User: A cysteine, the first in a CPRC motif, marks the site on this bacterial glutaredoxin. How does the minibinder sit beside it?

Target: MRTLEIELFTSPGCPRCARLRTLVDAYAARARSGVHVCVVDVVAELDRAVELGVRATPALVVDGRLVLTGTPTPARLRSLLDERLGRSRGKRE

Starting binder: SNKEKKEIKKILKEKYGDKVKSIIFEKNGVLLEIITKKGRTVEMLFSASPKDFVESLVKQYNQ

The predicted pose of the binder on its target:
Amino acid sequence: MRTLEIELFTSPGCPRCARLRTLVDAYAARARSGVHVCVVDVVAELDRAVELGVRATPALVVDGRLVLTGTPTPARLRSLLDERLGRSRGKRE
Amino acid sequence: SNKEKKEIKKILKEKYGDKVKSIIFEKNGVLLEIITKKGRTVEMLFSASPKDFVESLVKQYNQ
Repeated sequence: MRTLEIELFTSPGCPRCARLRTLVDAYAARARSGVHVCVVDVVAELDRAVELGVRATPALVVDGRLVLTGTPTPARLRSLLDERLGRSRGKRE
Repeated sequence: SNKEKKEIKKILKEKYGDKVKSIIFEKNGVLLEIITKKGRTVEMLFSASPKDFVESLVKQYNQ
């Protein structure tokens, strides 16, 4: 797997979505490569959100699977994403 | 406000027609009851105030 594909499912006017977006963007910036972030408007992609099991915004879908909803602590988010990114990036020290 | 709620209902009905069965407004959220393409009814909670929701929705879908 070359890239961790992160989809942030958001809704219009959602402060908690904006907060999670900030955390995810910071994670991607720190990773420098191997992380791709796409913001998805649930209203525009309603059927897909339902199929993925999204029932509230914000929601984080990683590599096509729902991982969490709401806004976790920064440490929890980092831990979840590190688990999924780890081996694909862990080439150097 | 009731005015903002009416505007949200109008926009969502225009965009989705009968797919949106109900809209319930909460203090910091909007709950939709939705009929999917497969005919299932699901509920989805958007974290937003009614005011913020309508303002963003109008900006996104009136272009």

Reply: Every structure and outcome here comes from prediction, with no affinity measured. The binder's third strand pairs with a target loop, through backbone hydrogen bonds from binder L45 to target R55 and T57. Nearby side chains cover the target's P12 and a helical patch including V43, L46 and V50. This design is the first baseline.

User: What about D to N at position 52? In the binder's second helix, D52 rests against target G13.

Reply: The candidate scores level with the baseline, which stays. N52 also meets G13, so the charge seems unimportant.

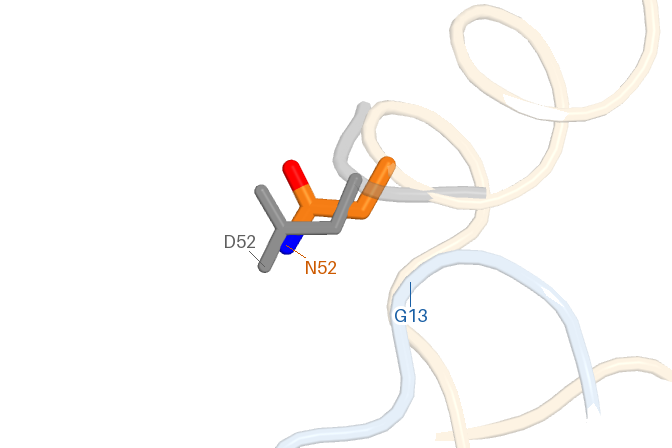
D to N at position 52 beside target G13, with the old side chain gray, the new one orange and target residues blue. These views use one predicted model apiece and draw its polar contacts as dashes; the text counts only contacts that most of the models share.

User: And F to A at position 46? This third-strand ring lies against target S11, V42 and V43.

Reply: Little change is predicted. The alanine only grazes target S11 and T57, and the contacts don't explain why losing the ring is tolerated.

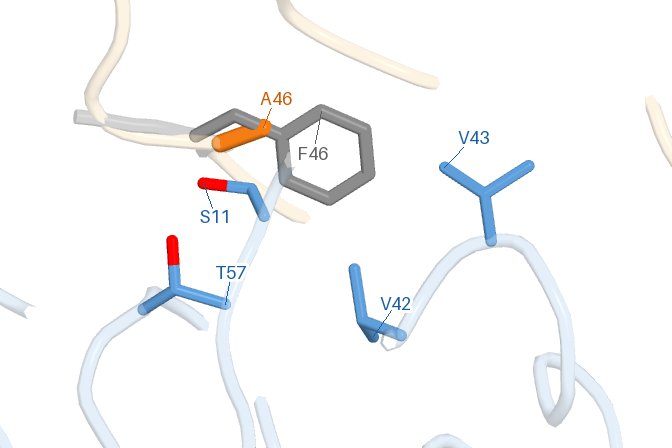
F to A at position 46, with target S11, V42, V43 and T57.

User: Binder Y61, in the second helix, has no lasting target contact. What does Y to H at position 61 do?

Reply: It is neutral in silico. The histidine finds no steady partner either, although binder Q60 gains a hydrogen bond to target D41.

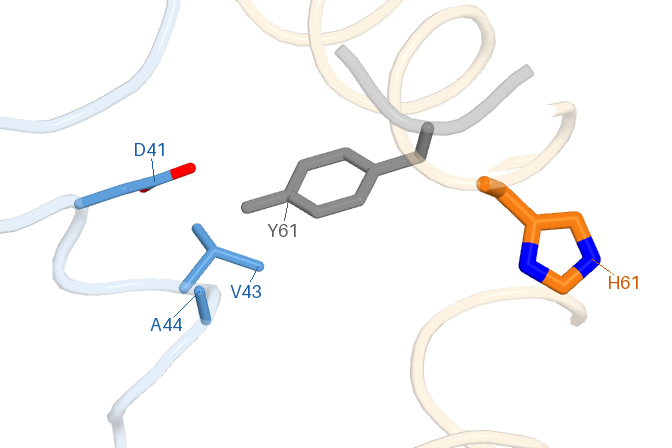
Y to H at position 61, near target D41, V43 and A44.

User: How about I to F at position 34, on the second strand, where the isoleucine touches target L46?

Reply: This candidate is predicted to bind better and becomes the baseline. The ring reaches both L46 and D47 on the target. Binder K15 now meets target A44, and binder Y16 adds hydrogen bonds to the target backbone at A44 and L46. The larger side chain probably seats this region more snugly.

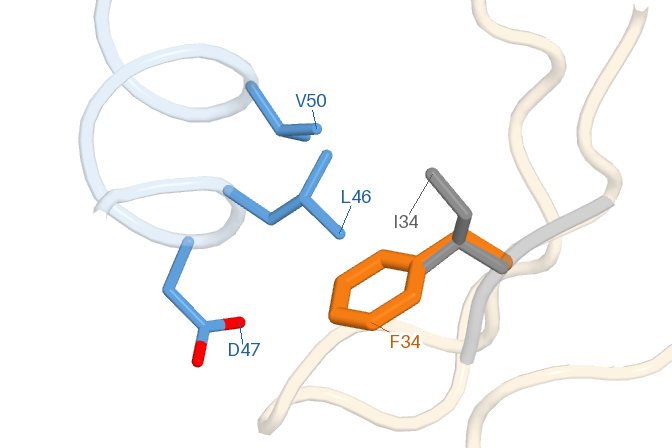
I to F at position 34, with target L46, D47 and V50.

User: Then Y to M at position 16? This first-helix tyrosine hydrogen-bonds to the backbone of target V43, A44 and L46, and leans on V43 and L46.

Reply: The two score about the same, so tyrosine stays. Methionine keeps only target L46, and binder K15, L32 and F34 lose contacts. New ones may compensate: binder K37 hydrogen-bonds to target D47, binder K38 pairs with target E51, and binder A48 meets target G13.

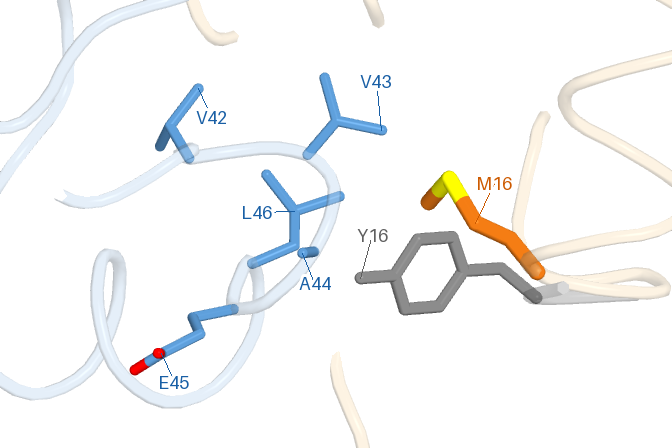
Y to M at position 16, with target residues V42 through L46.

User: On the second strand, binder L32 touches target L46. What follows from L to A at position 32?

Reply: A predicted loss. Alanine falls short of the target, binder Y16 loses its bonds to target A44 and L46, and binder F34 leaves target D47. The leucine likely supports the whole cluster around target L46.

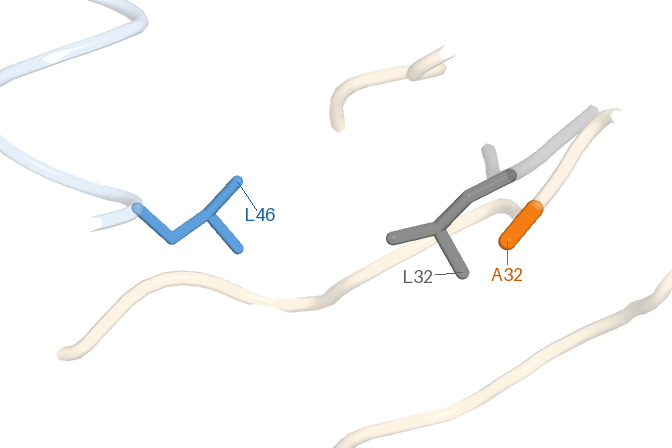
L to A at position 32, beside target L46.

User: And V to A at position 42? This valine on the binder's third strand contacts target V50 and R55.

Reply: The mutation is computed to be favorable and joins F34 in the baseline. Alanine keeps only target V50. Binder K37, M44 and F46 pick up contacts with target D47, A56 and V43 respectively, while binder K19 and F34 let go of target D47, and binder T36 of target V50. Less bulk may let the neighbors settle differently.

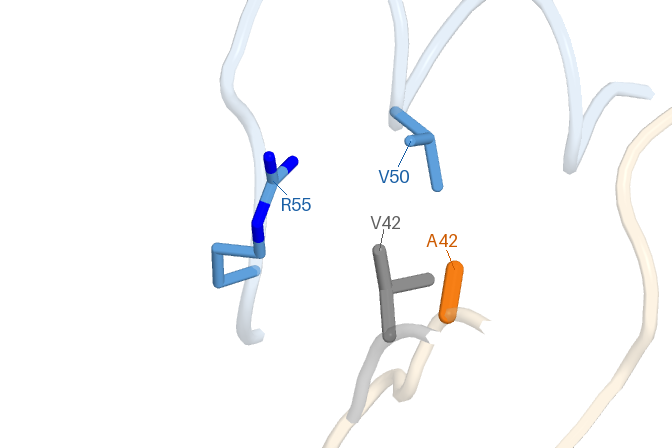
V to A at position 42, with target V50 and R55.

User: What about Y to I at position 16, where the tyrosine still bonds to the backbone of target V43, A44 and L46?

Reply: It scores below the baseline. Isoleucine touches only target L46, and binder F53 slips off target V43. Methionine also lacks the hydroxyl yet is tolerated, so the branched shape may be the difficulty, though the baselines differ.

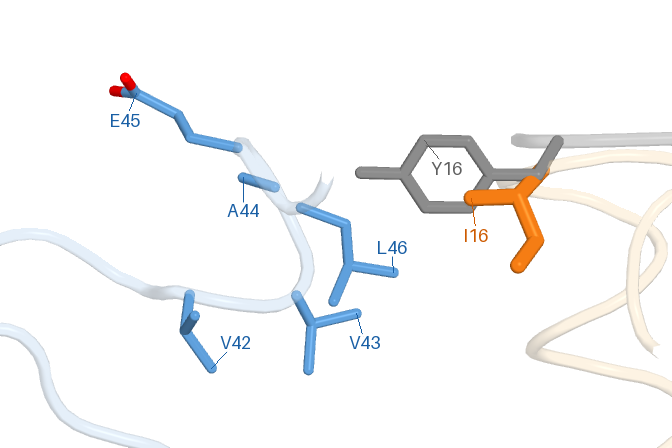
Y to I at position 16, with target residues V42 through L46.

User: Binder F46 covers target S11, V42 and V43. How does F to I at position 46 fare?

Reply: It underperforms in silico. Only the S11 contact survives. Since alanine is tolerated in the starting design, lost packing is an incomplete explanation; branching close to the backbone may fit poorly here.

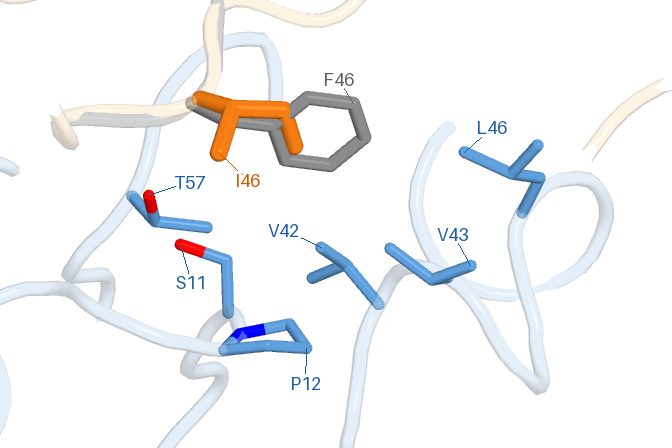
F to I at position 46, with target S11, V42, V43 and neighbors.

User: And F to L at position 53? From the second helix, the ring spans target P12 and V43.

Reply: This candidate is predicted to bind worse. Leucine holds P12 but loses V43, probably because it is too short to bridge them. A new contact between binder K38 and target E51 doesn't make up the difference.

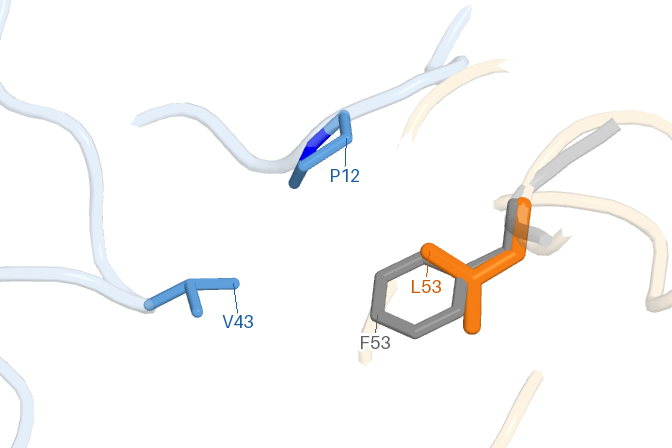
F to L at position 53, with target P12 and V43.

User: Binder Y61 now rests on target V43. What happens with Y to F at position 61?

Reply: There is no appreciable predicted change, and tyrosine stays. Phenylalanine has no steady target contact, suggesting that this position contributes little.

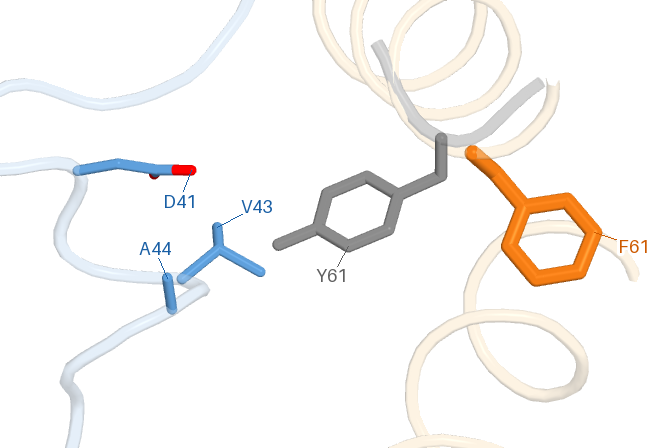
Y to F at position 61, near target D41, V43 and A44.

User: What about K to R at position 19? This loop lysine currently has no stable partner on the target.

Reply: That brings a predicted gain, and R19 is carried forward with F34 and A42. The arginine forms a salt bridge with target D47. Its longer reach and broad charged tip probably engage the carboxylate more easily.

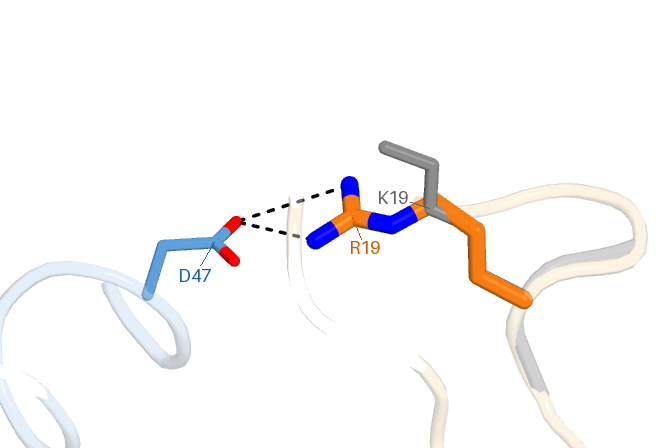
K to R at position 19, beside target D47.

User: And N to D at position 28, another loop residue without a steady target contact?

Reply: It scores on a par with the baseline. The aspartate also stays clear of the target, presumably too far away for its charge to matter.

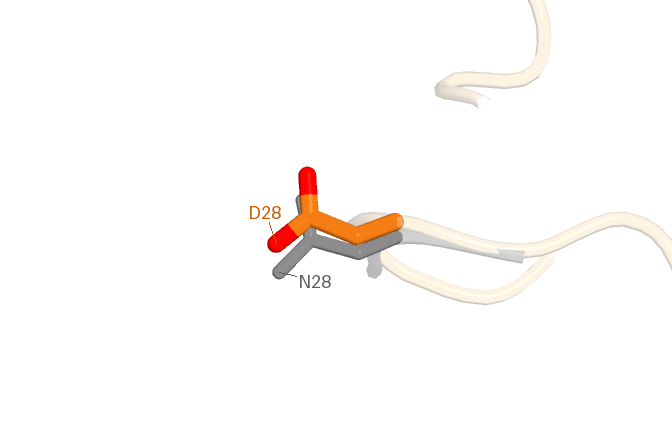
N to D at position 28, with no target residue close enough to draw.

User: Binder F34 now lies over target L46 and V50. How does F to L at position 34 compare?

Reply: They are about even in silico, so phenylalanine remains. Leucine keeps target L46, while binder T36 takes up target V50. Binder Y16 loses some hydrogen bonding and L32 its contact, but binder K15 and D52 gain packing, so the shifts may cancel.

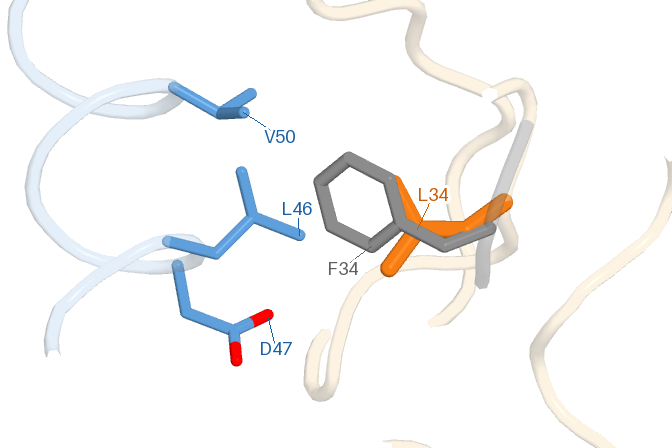
F to L at position 34, with target L46, D47 and V50.

User: What of K to R at position 37? This loop residue touches target D47 and bonds to it through its own backbone.

Reply: The mutation is computed to be neutral and is not kept. Arginine preserves those contacts and adds a salt bridge to target E51. Exposed charge pairs compete with water, which may limit the benefit.

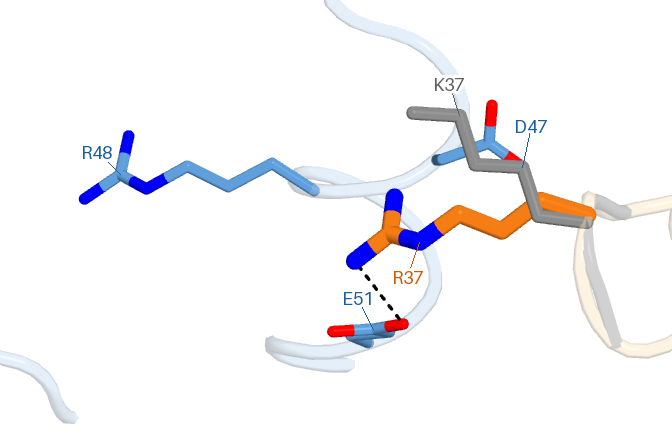
K to R at position 37, with target D47, R48 and E51.

User: Next door, binder K38 forms a salt bridge with target E51. What about K to N at position 38?

Reply: Predicted binding is much the same, and lysine stays. Asparagine only brushes E51, again suggesting that pairing with this glutamate is worth little.

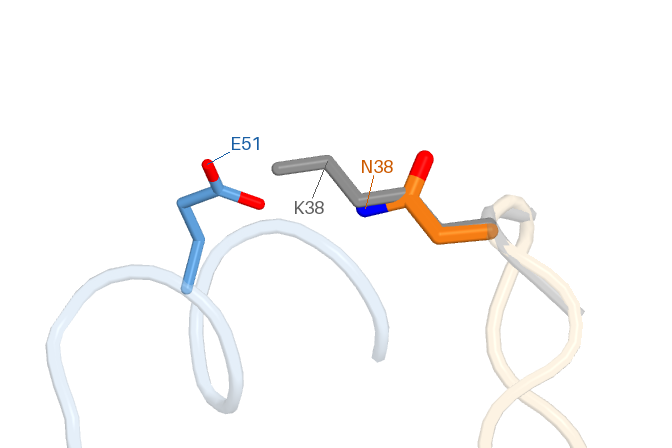
K to N at position 38, beside target E51.

User: And F to Y at position 46, where the ring sits on target S11, V42 and V43?

Reply: It is computed to be unfavorable. Tyrosine keeps those contacts, and binder D52 and L57 gain others at target G13 and P12. However, binder Y16 loses its bonds to target A44 and L46, and binder L32 leaves target L46. Accommodating the hydroxyl may shift the binder away from that patch.

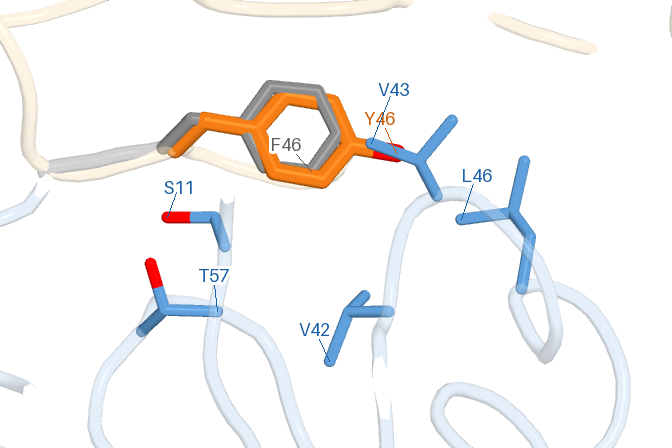
F to Y at position 46, with target S11, V42, V43 and neighbors.

User: Binder Y16 touches target L46 and bonds to the target backbone at V43, A44 and L46. What does Y to W at position 16 give?

Reply: The candidate scores below the baseline. Tryptophan lies against target V43 and L46 without the hydrogen bonds. Binder K15 and D52 gain contacts, but binder L32 loses target L46. A bulky, rigid ring may be unable to adapt as methionine can.

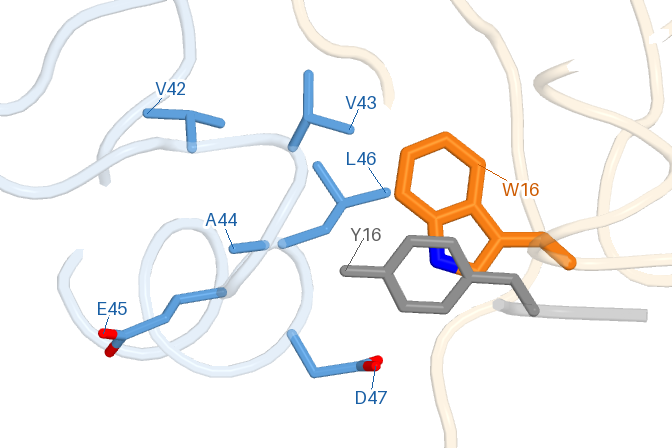
Y to W at position 16, with target residues V42 through D47.

User: How about M to A at position 44? This third-strand methionine contacts target V42, L46, V54, R55 and A56.

Reply: The predicted loss is large. No reliable bound arrangement emerges, so there are no new contacts to describe. Methionine likely anchors the interface by filling the nonpolar space between the target's helix and loop, which alanine cannot do.

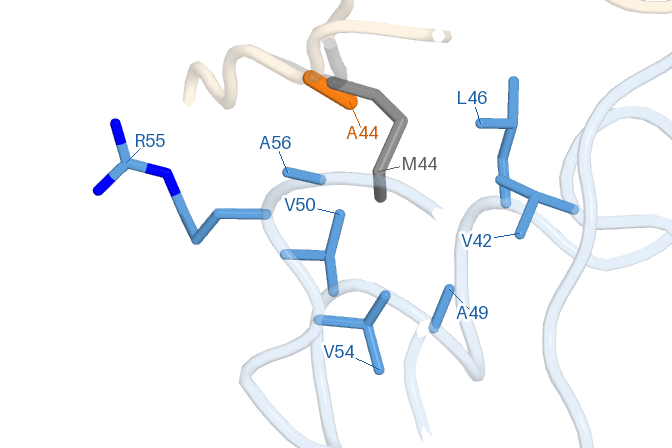
M to A at position 44, with target V42, L46, V54, R55, A56 and neighbors.

User: Which design comes out best overall?

Reply: The one combining I to F at position 34, V to A at position 42 and K to R at position 19. It scores far above the start, and its interface is predicted with confidence.

Final binder: SNKEKKEIKKILKEKYGDRVKSIIFEKNGVLLEFITKKGRTAEMLFSASPKDFVESLVKQYNQ

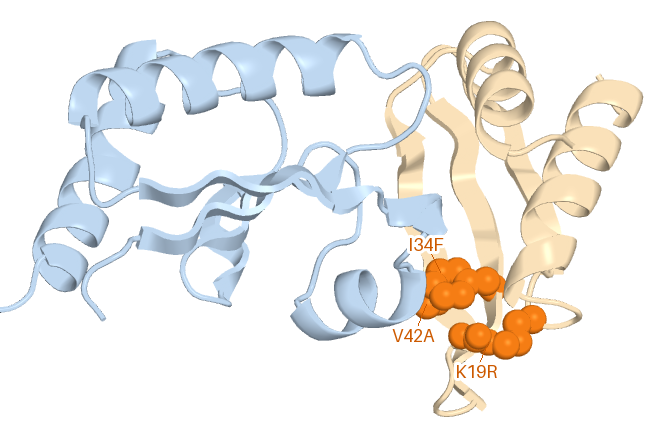
The final complex, with the target pale blue, the binder pale orange and side chains that differ from the start as orange spheres.

User: So what does this target want from a binder?

Reply: The predictions favor a strand paired with the target backbone at R55 and T57, carrying a long nonpolar side chain, binder M44, into the space beside target L46. Around that leucine they favor binder L32, phenylalanine or leucine at position 34, and tyrosine at 16, where flexible methionine is also tolerated. Binder F53 suits the surface around target P12, and phenylalanine suits binder position 46, although alanine matches it in the starting design.

At the rim, they prefer a small residue at binder position 42 and an arginine at 19 that reaches target D47. Charge pairs with target E51 matter little, as do the mutations tried at binder positions 28, 52 and 61. The computed results argue against trimming binder M44 or L32 to alanine, shortening F53 to leucine, and placing isoleucine or tryptophan at 16, or isoleucine or tyrosine at 46.